# Minibinder mutations against a YbjN domain-containing protein

Target, a bacterial YbjN domain-containing protein: MFGLKETDPRVGRALSQLEVRYEITSNGDYKVIFDLGNGRSQVGFITSRTFEFAESELREVYSIGLRSFGPFNVNVANALLEYNEQLKIGAWGVVKDAQDNYLAILTAKVAANLSGQDLMSVIAAVLKSADEVERELGIGDVF

Starting binder: SASEAARANADWLRRQIEKAIAEGRLSESTLSFFRLIFELFFDGVDDEESKRLFREIYDEYLAQ

All structures and binding outcomes were computed predictions, and none was checked by experiment.

## p.Gln16Met

The binder with p.Gln16Met was predicted to be a comparable hit to the starting design, which remained the template. In helix 1, Gln16 had rested against target Leu18 and hydrogen-bonded to target Glu19. Methionine touched both without the hydrogen bond, and binder Ile37 gained contact with target Met120, so packing may have offset the loss.

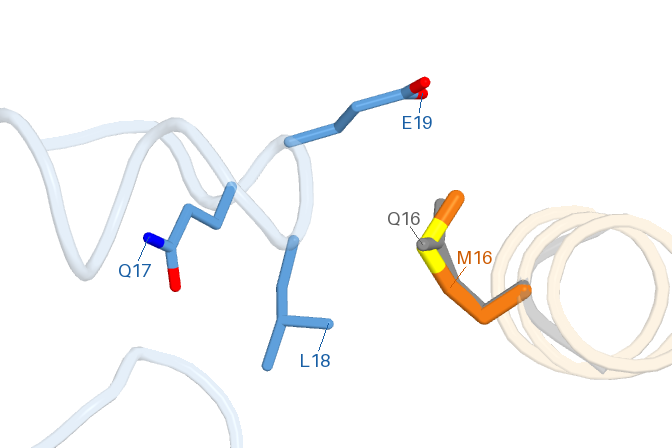
p.Gln16Met near target Leu18 and Glu19, with the old side chain gray, the new one orange and target residues blue. These views use one predicted model apiece and draw its polar contacts as dashes; the description keeps to bonds found in a majority of the models.

## p.Asn9Asp and p.Leu40Ala

Engineered into the template, p.Asn9Asp and p.Leu40Ala greatly loosened predicted binding. Asn9 had hydrogen-bonded to the backbone of target Asp35, while Leu40 in helix 2 had nestled against target Leu36, Ala124 and Lys128. The mutant could not be placed reliably. Charge repulsion, lost hydrophobic bulk or both could have been responsible.

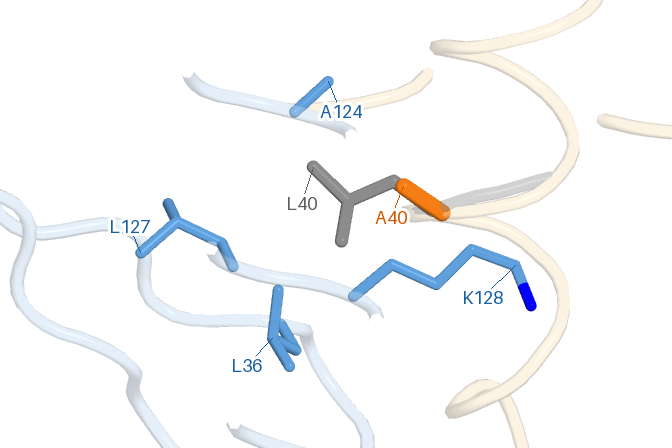
p.Leu40Ala overlaid on the template's pose, near target Leu36, Ala124, Leu127 and Lys128.

## p.Phe33Val and p.Ile37Arg

With p.Phe33Val and p.Ile37Arg, the modelled grip was far looser than before. In helix 2, Phe33 had covered target Leu18, Gln117, Met120 and Ser121, and Ile37 had grazed target Met120 and Ala124. No dependable binding arrangement emerged. Removing the ring and bringing a charge to this largely nonpolar patch were both plausible causes.

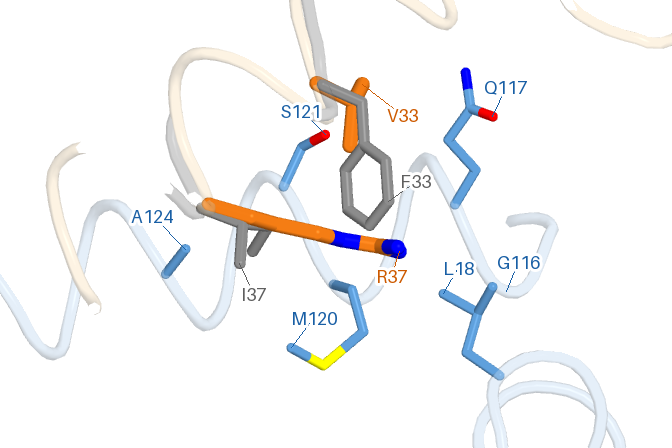
p.Phe33Val and p.Ile37Arg overlaid on the template's pose, near target Leu18, Gln117, Met120, Ser121 and Ala124.

## p.Asn9Arg

Carrying p.Asn9Arg, the binder was expected to be much weaker than the template. This mutation alone left the complex without a trustworthy structure. Asparagine's short, neutral amide probably suited the backbone of target Asp35 in a way that a long, charged side chain could not.

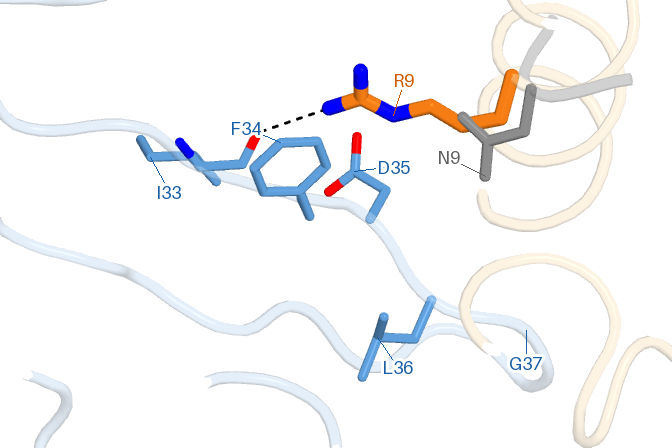
p.Asn9Arg beside target Phe34, Asp35, Leu36 and Gly37.

## p.Gln16Lys

The binder with p.Gln16Lys was a weaker predicted hit than the template. Lysine lay against target Leu18 and Glu19 and replaced the hydrogen bond to Glu19 with a salt bridge. That pairing may not have repaid the cost of holding a charge beside hydrophobic Leu18.

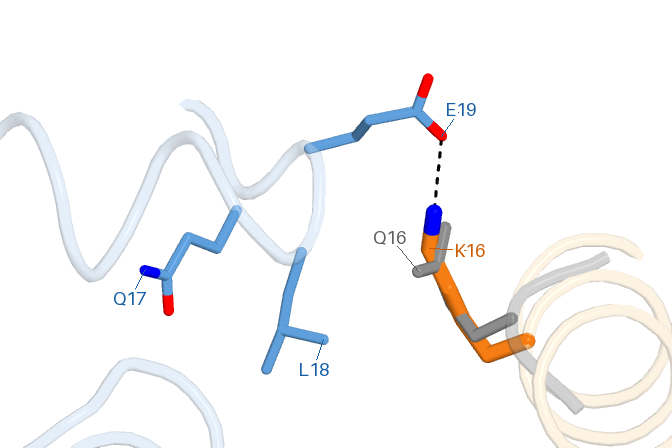
p.Gln16Lys beside target Gln17, Leu18 and Glu19.

## p.Phe33Tyr

Introducing p.Phe33Tyr loosened computed binding. Tyrosine kept contact with target Gln117 and Met120 but lost Leu18 and Ser121. Binder Trp12 also left target Leu18, moving its hydrogen bond to the backbone of target Glu19. The added hydroxyl apparently fitted poorly and disturbed the neighbouring helix.

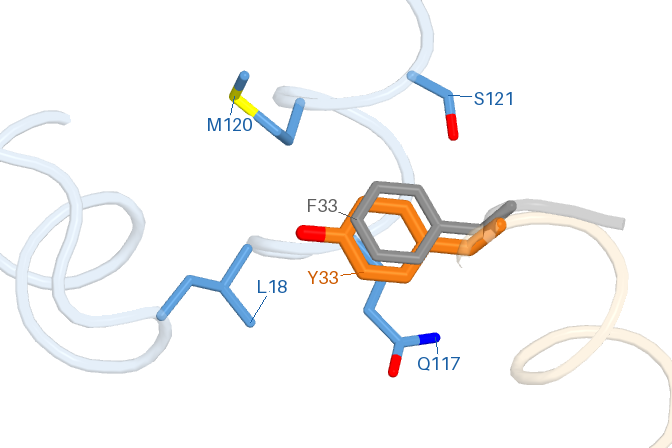
p.Phe33Tyr among target Leu18, Gln117, Met120 and Ser121.

## p.Thr30Val

The p.Thr30Val mutant's predicted grip was looser than the template's. Valine, similar to threonine in shape, still met target Gln117 from helix 2 but could not hydrogen-bond to it, suggesting that the hydroxyl mattered.

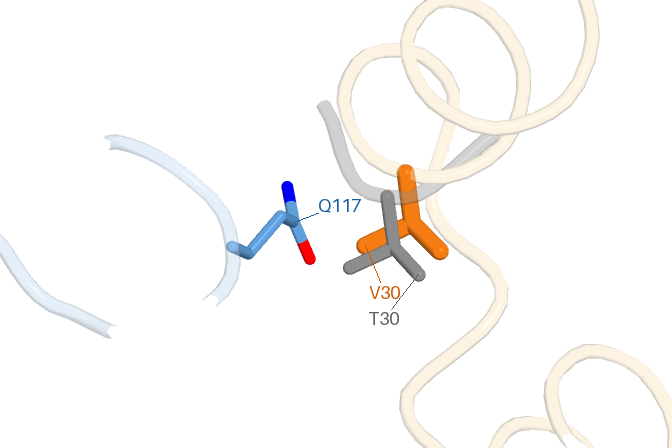
p.Thr30Val next to target Gln117.

## p.Arg25Ala

Carrying p.Arg25Ala, the binder was modelled as weaker than the template. Arg25, in a loop, had only brushed target Gln117. Alanine made no lasting contact, and the backbone hydrogen bond from binder Ser29 to Gln117 disappeared, so arginine may have helped position this region.

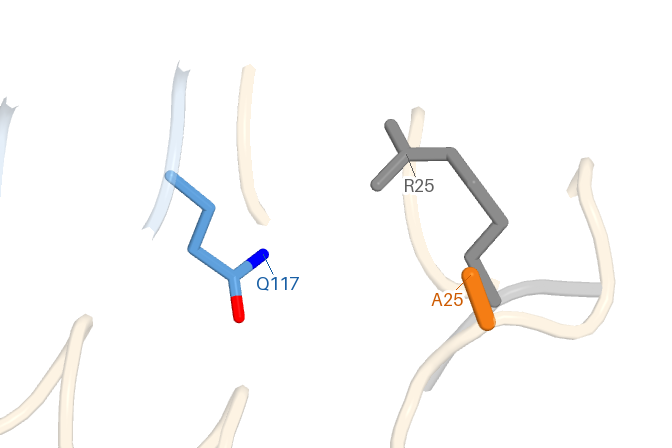
p.Arg25Ala near target Gln117.

## p.Gln16Leu

The binder with p.Gln16Leu was a stronger predicted hit and became the template. Leucine kept contact with target Leu18 and gave up the hydrogen bond to Glu19. Binder Trp12 shifted its packing from target Leu18 to Val20, binder Ile37 settled against target Met120, and binder Ser29 lost its bond to target Gln117. Given the methionine and lysine results, a compact, branched hydrophobe seemed to fit best here.

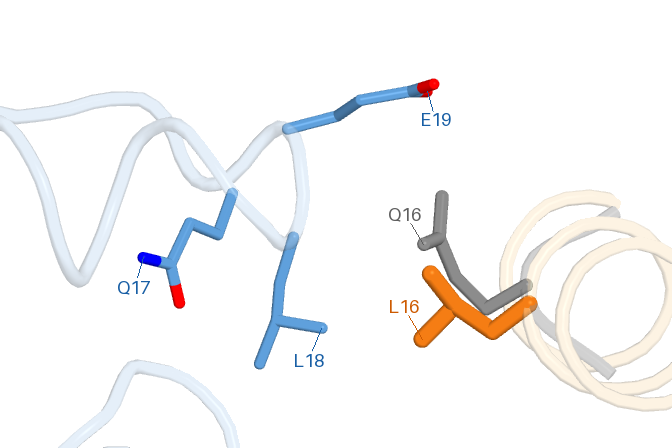
p.Gln16Leu beside target Gln17, Leu18 and Glu19.

## p.Ser1Asp

Engineered into the new template, p.Ser1Asp loosened predicted binding. Neither residue at the binder's N-terminus engaged the target consistently, so the contacts offered no explanation.

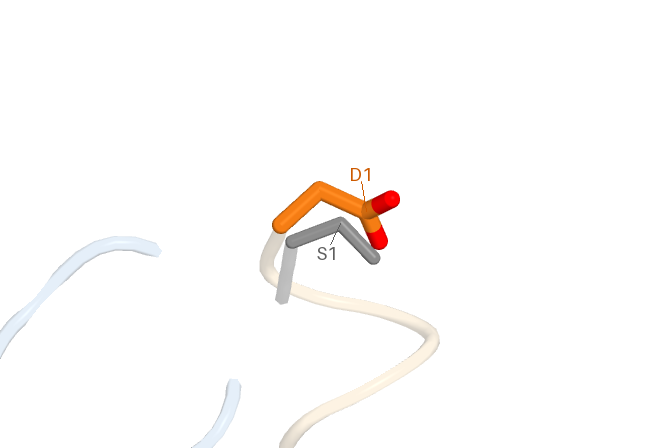
p.Ser1Asp, with no target residue close enough to show.

## p.Leu36Ile

The p.Leu36Ile mutant's computed grip was about as tight as before, and the template was kept. In helix 2, isoleucine retained contact with target Ser121 but lost Ala124. A new salt bridge between binder Asp43 and target Lys128 may have compensated.

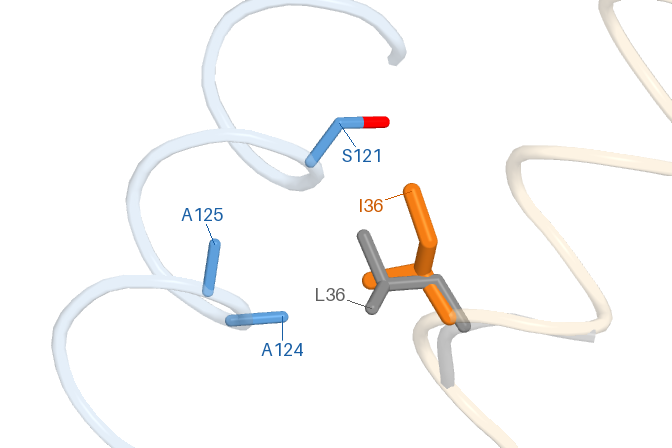
Binder p.Leu36Ile near target Ser121, Ala124 and Ala125.

## p.Phe41Tyr

With p.Phe41Tyr, the binder was expected to be weaker than the template. The helix 2 ring still leaned on target Phe34 and Leu36, but contacts around it rearranged: among other shifts, binder Trp12, Ile37 and Leu40 lost target Val20, Met120 and Leu36, respectively. The hydroxyl may have been awkward to accommodate among these nonpolar residues.

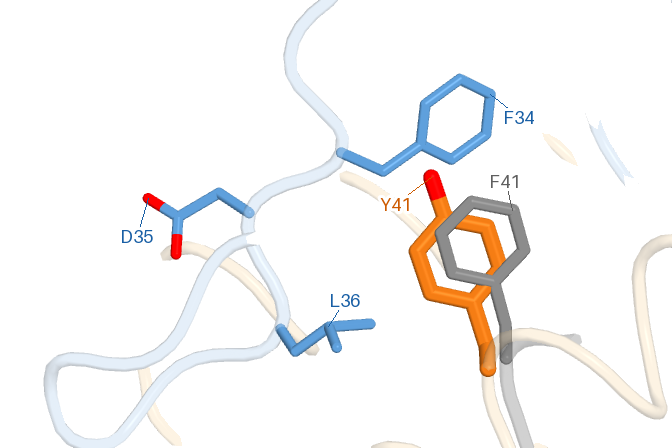
p.Phe41Tyr beside target Phe34, Asp35 and Leu36.

## p.Glu39Asn

The binder with p.Glu39Asn was a weaker computed hit than the template. Both helix 2 side chains only skimmed target Lys128, and binder Trp12 gained contact with target Phe34. The contacts did not explain the decline, though glutamate may have attracted the lysine from a distance.

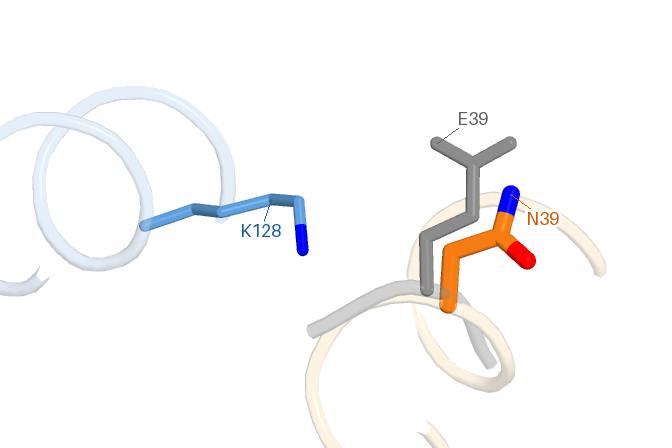
p.Glu39Asn near target Lys128.

## p.Arg7Gln and p.Ile37Met

Together, p.Arg7Gln and p.Ile37Met roughly preserved predicted binding and were not carried forward. Binder position 7, in helix 1, had no stable target contact in either form. Met37 kept the contact with target Met120 and also reached Ala124, with no evident net benefit for the pair.

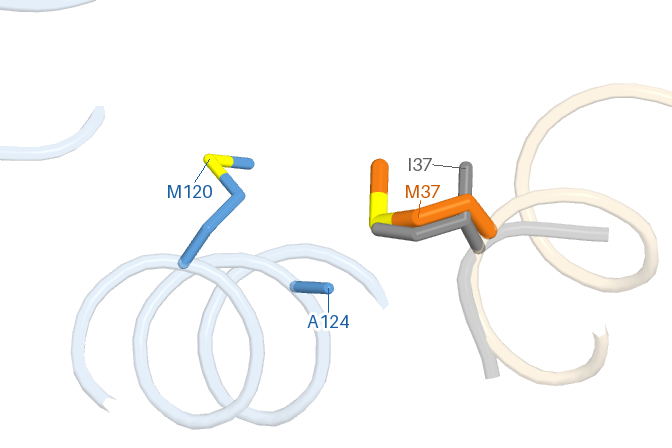
p.Ile37Met beside target Met120 and Ala124.

## p.Arg15Asn and p.Ser29Gly

With p.Arg15Asn and p.Ser29Gly, the modelled grip was looser than before. Asn15 in helix 1 lost arginine's salt bridge to target Glu19, while binder position 29 stayed at the fringe of target Gln117. The lost charge pair or glycine's flexibility in helix 2 could each have contributed.

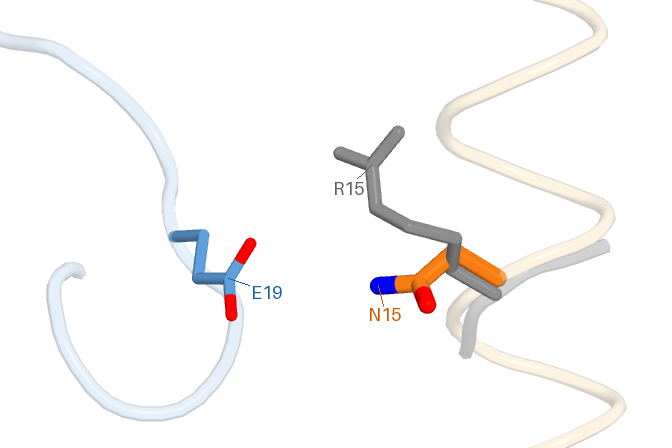
p.Arg15Asn near target Glu19.

## p.Leu36Ile and p.Val45Ala

Carrying p.Leu36Ile and p.Val45Ala, the binder was predicted to be stronger and became the template. Ile36 again kept target Ser121 and lost Ala124. The glancing contacts of binder loop position 45 moved from target Gly37 and Asn38 to target Leu36 and Arg40.

Binder Trp12 gained target Phe34, and binder Glu39 and Asp43 closed against target Lys128. Binder Phe41 lost target Leu36, and Asp43 lost its salt bridge to target Arg135. Because p.Leu36Ile alone had been neutral, the gain pointed to p.Val45Ala, alone or in combination. The smaller side chain perhaps let this end of the binder reseat.

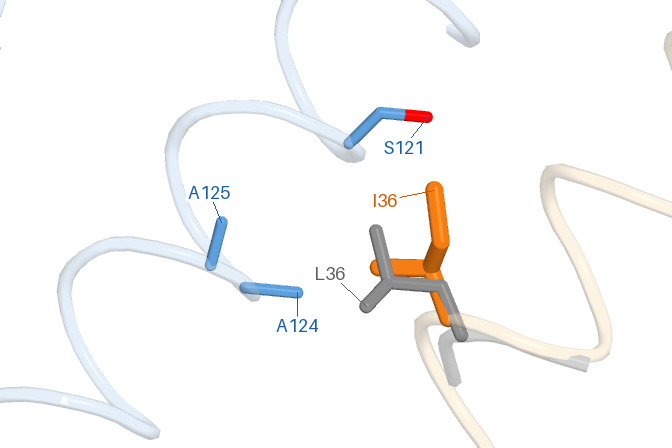
Binder p.Leu36Ile beside target Ser121, Ala124 and Ala125.

## p.Ile37Val and p.Asp43Ala

The binder with p.Ile37Val and p.Asp43Ala was a far weaker predicted hit than the template. The shorter Val37 scarcely reached target Met120, and Ala43 gave up both packing and a salt bridge with target Lys128. Helix 2 thus lost hydrophobic and charged contacts together, and their effects could not be separated.

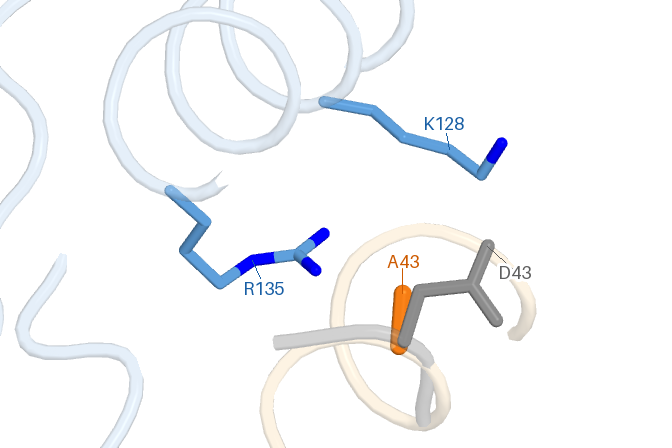
p.Asp43Ala near target Lys128 and Arg135.

## p.Arg15Val and p.Phe33Ile

Engineered into the template, p.Arg15Val and p.Phe33Ile sharply loosened computed binding. Val15 lost the salt bridge to target Glu19. Ile33 kept target Gln117 and Ser121 but not Leu18 or Met120, and binder Thr30 lost its hydrogen bond to Gln117. New contacts, including a hydrogen bond from binder Arg25 to Gln117, apparently did not compensate. Either mutation could have driven the decline.

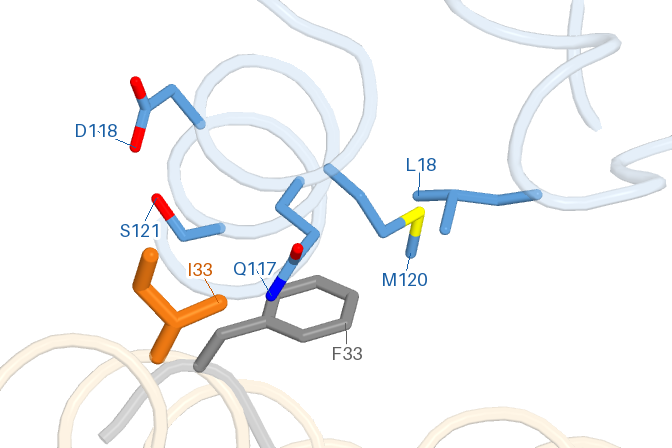
p.Phe33Ile among target Leu18, Gln117, Met120 and Ser121.

## Final design: p.Gln16Leu, p.Leu36Ile and p.Val45Ala

The best design carried these three mutations. It had a confidently modelled interface and was predicted to bind far better than the starting binder.

Final sequence: SASEAARANADWLRRLIEKAIAEGRLSESTLSFFRIIFELFFDGADDEESKRLFREIYDEYLAQ

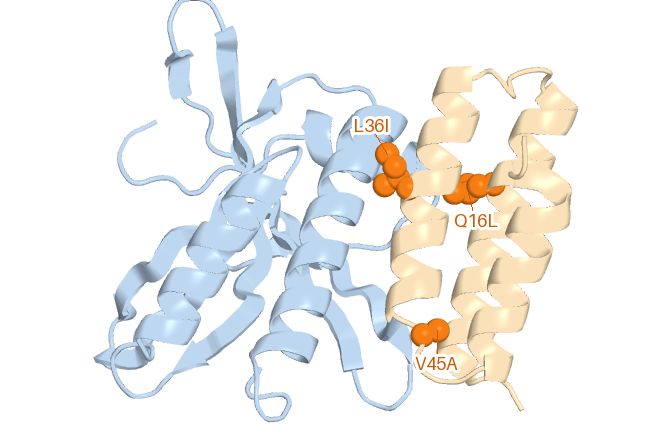
The final complex, with the target pale blue, the binder pale orange and side chains changed from the start as orange spheres.

The predictions favored a hydrophobic face on binder helix 2. Phe33 spanned target Leu18, Gln117, Met120 and Ser121, and Ile37 met target Met120. Binder Leu40 lay against target Leu36, Ala124, Leu127 and Lys128, and binder Phe41 against target Phe34. In helix 1, leucine was preferred at position 16, and Trp12, never itself mutated, touched target Val20 and Phe34. The small Ala45 was favored alongside Ile36.

Around this core, they favored matched polar groups: binder Asn9 for the backbone of target Asp35, and binder Thr30 for target Gln117. Binder Arg15 paired with target Glu19 and binder Asp43 with target Lys128, although both were changed only in double mutants.

The predictions argued against tyrosine at binder positions 33 and 41, arginine at 9, lysine at 16 and valine at 30, and against the double mutants that shrank Phe33, Ile37 or Leu40. They also favored keeping binder Ser1, Arg25 and Glu39, so sparse contact with the target did not make a position safe to change.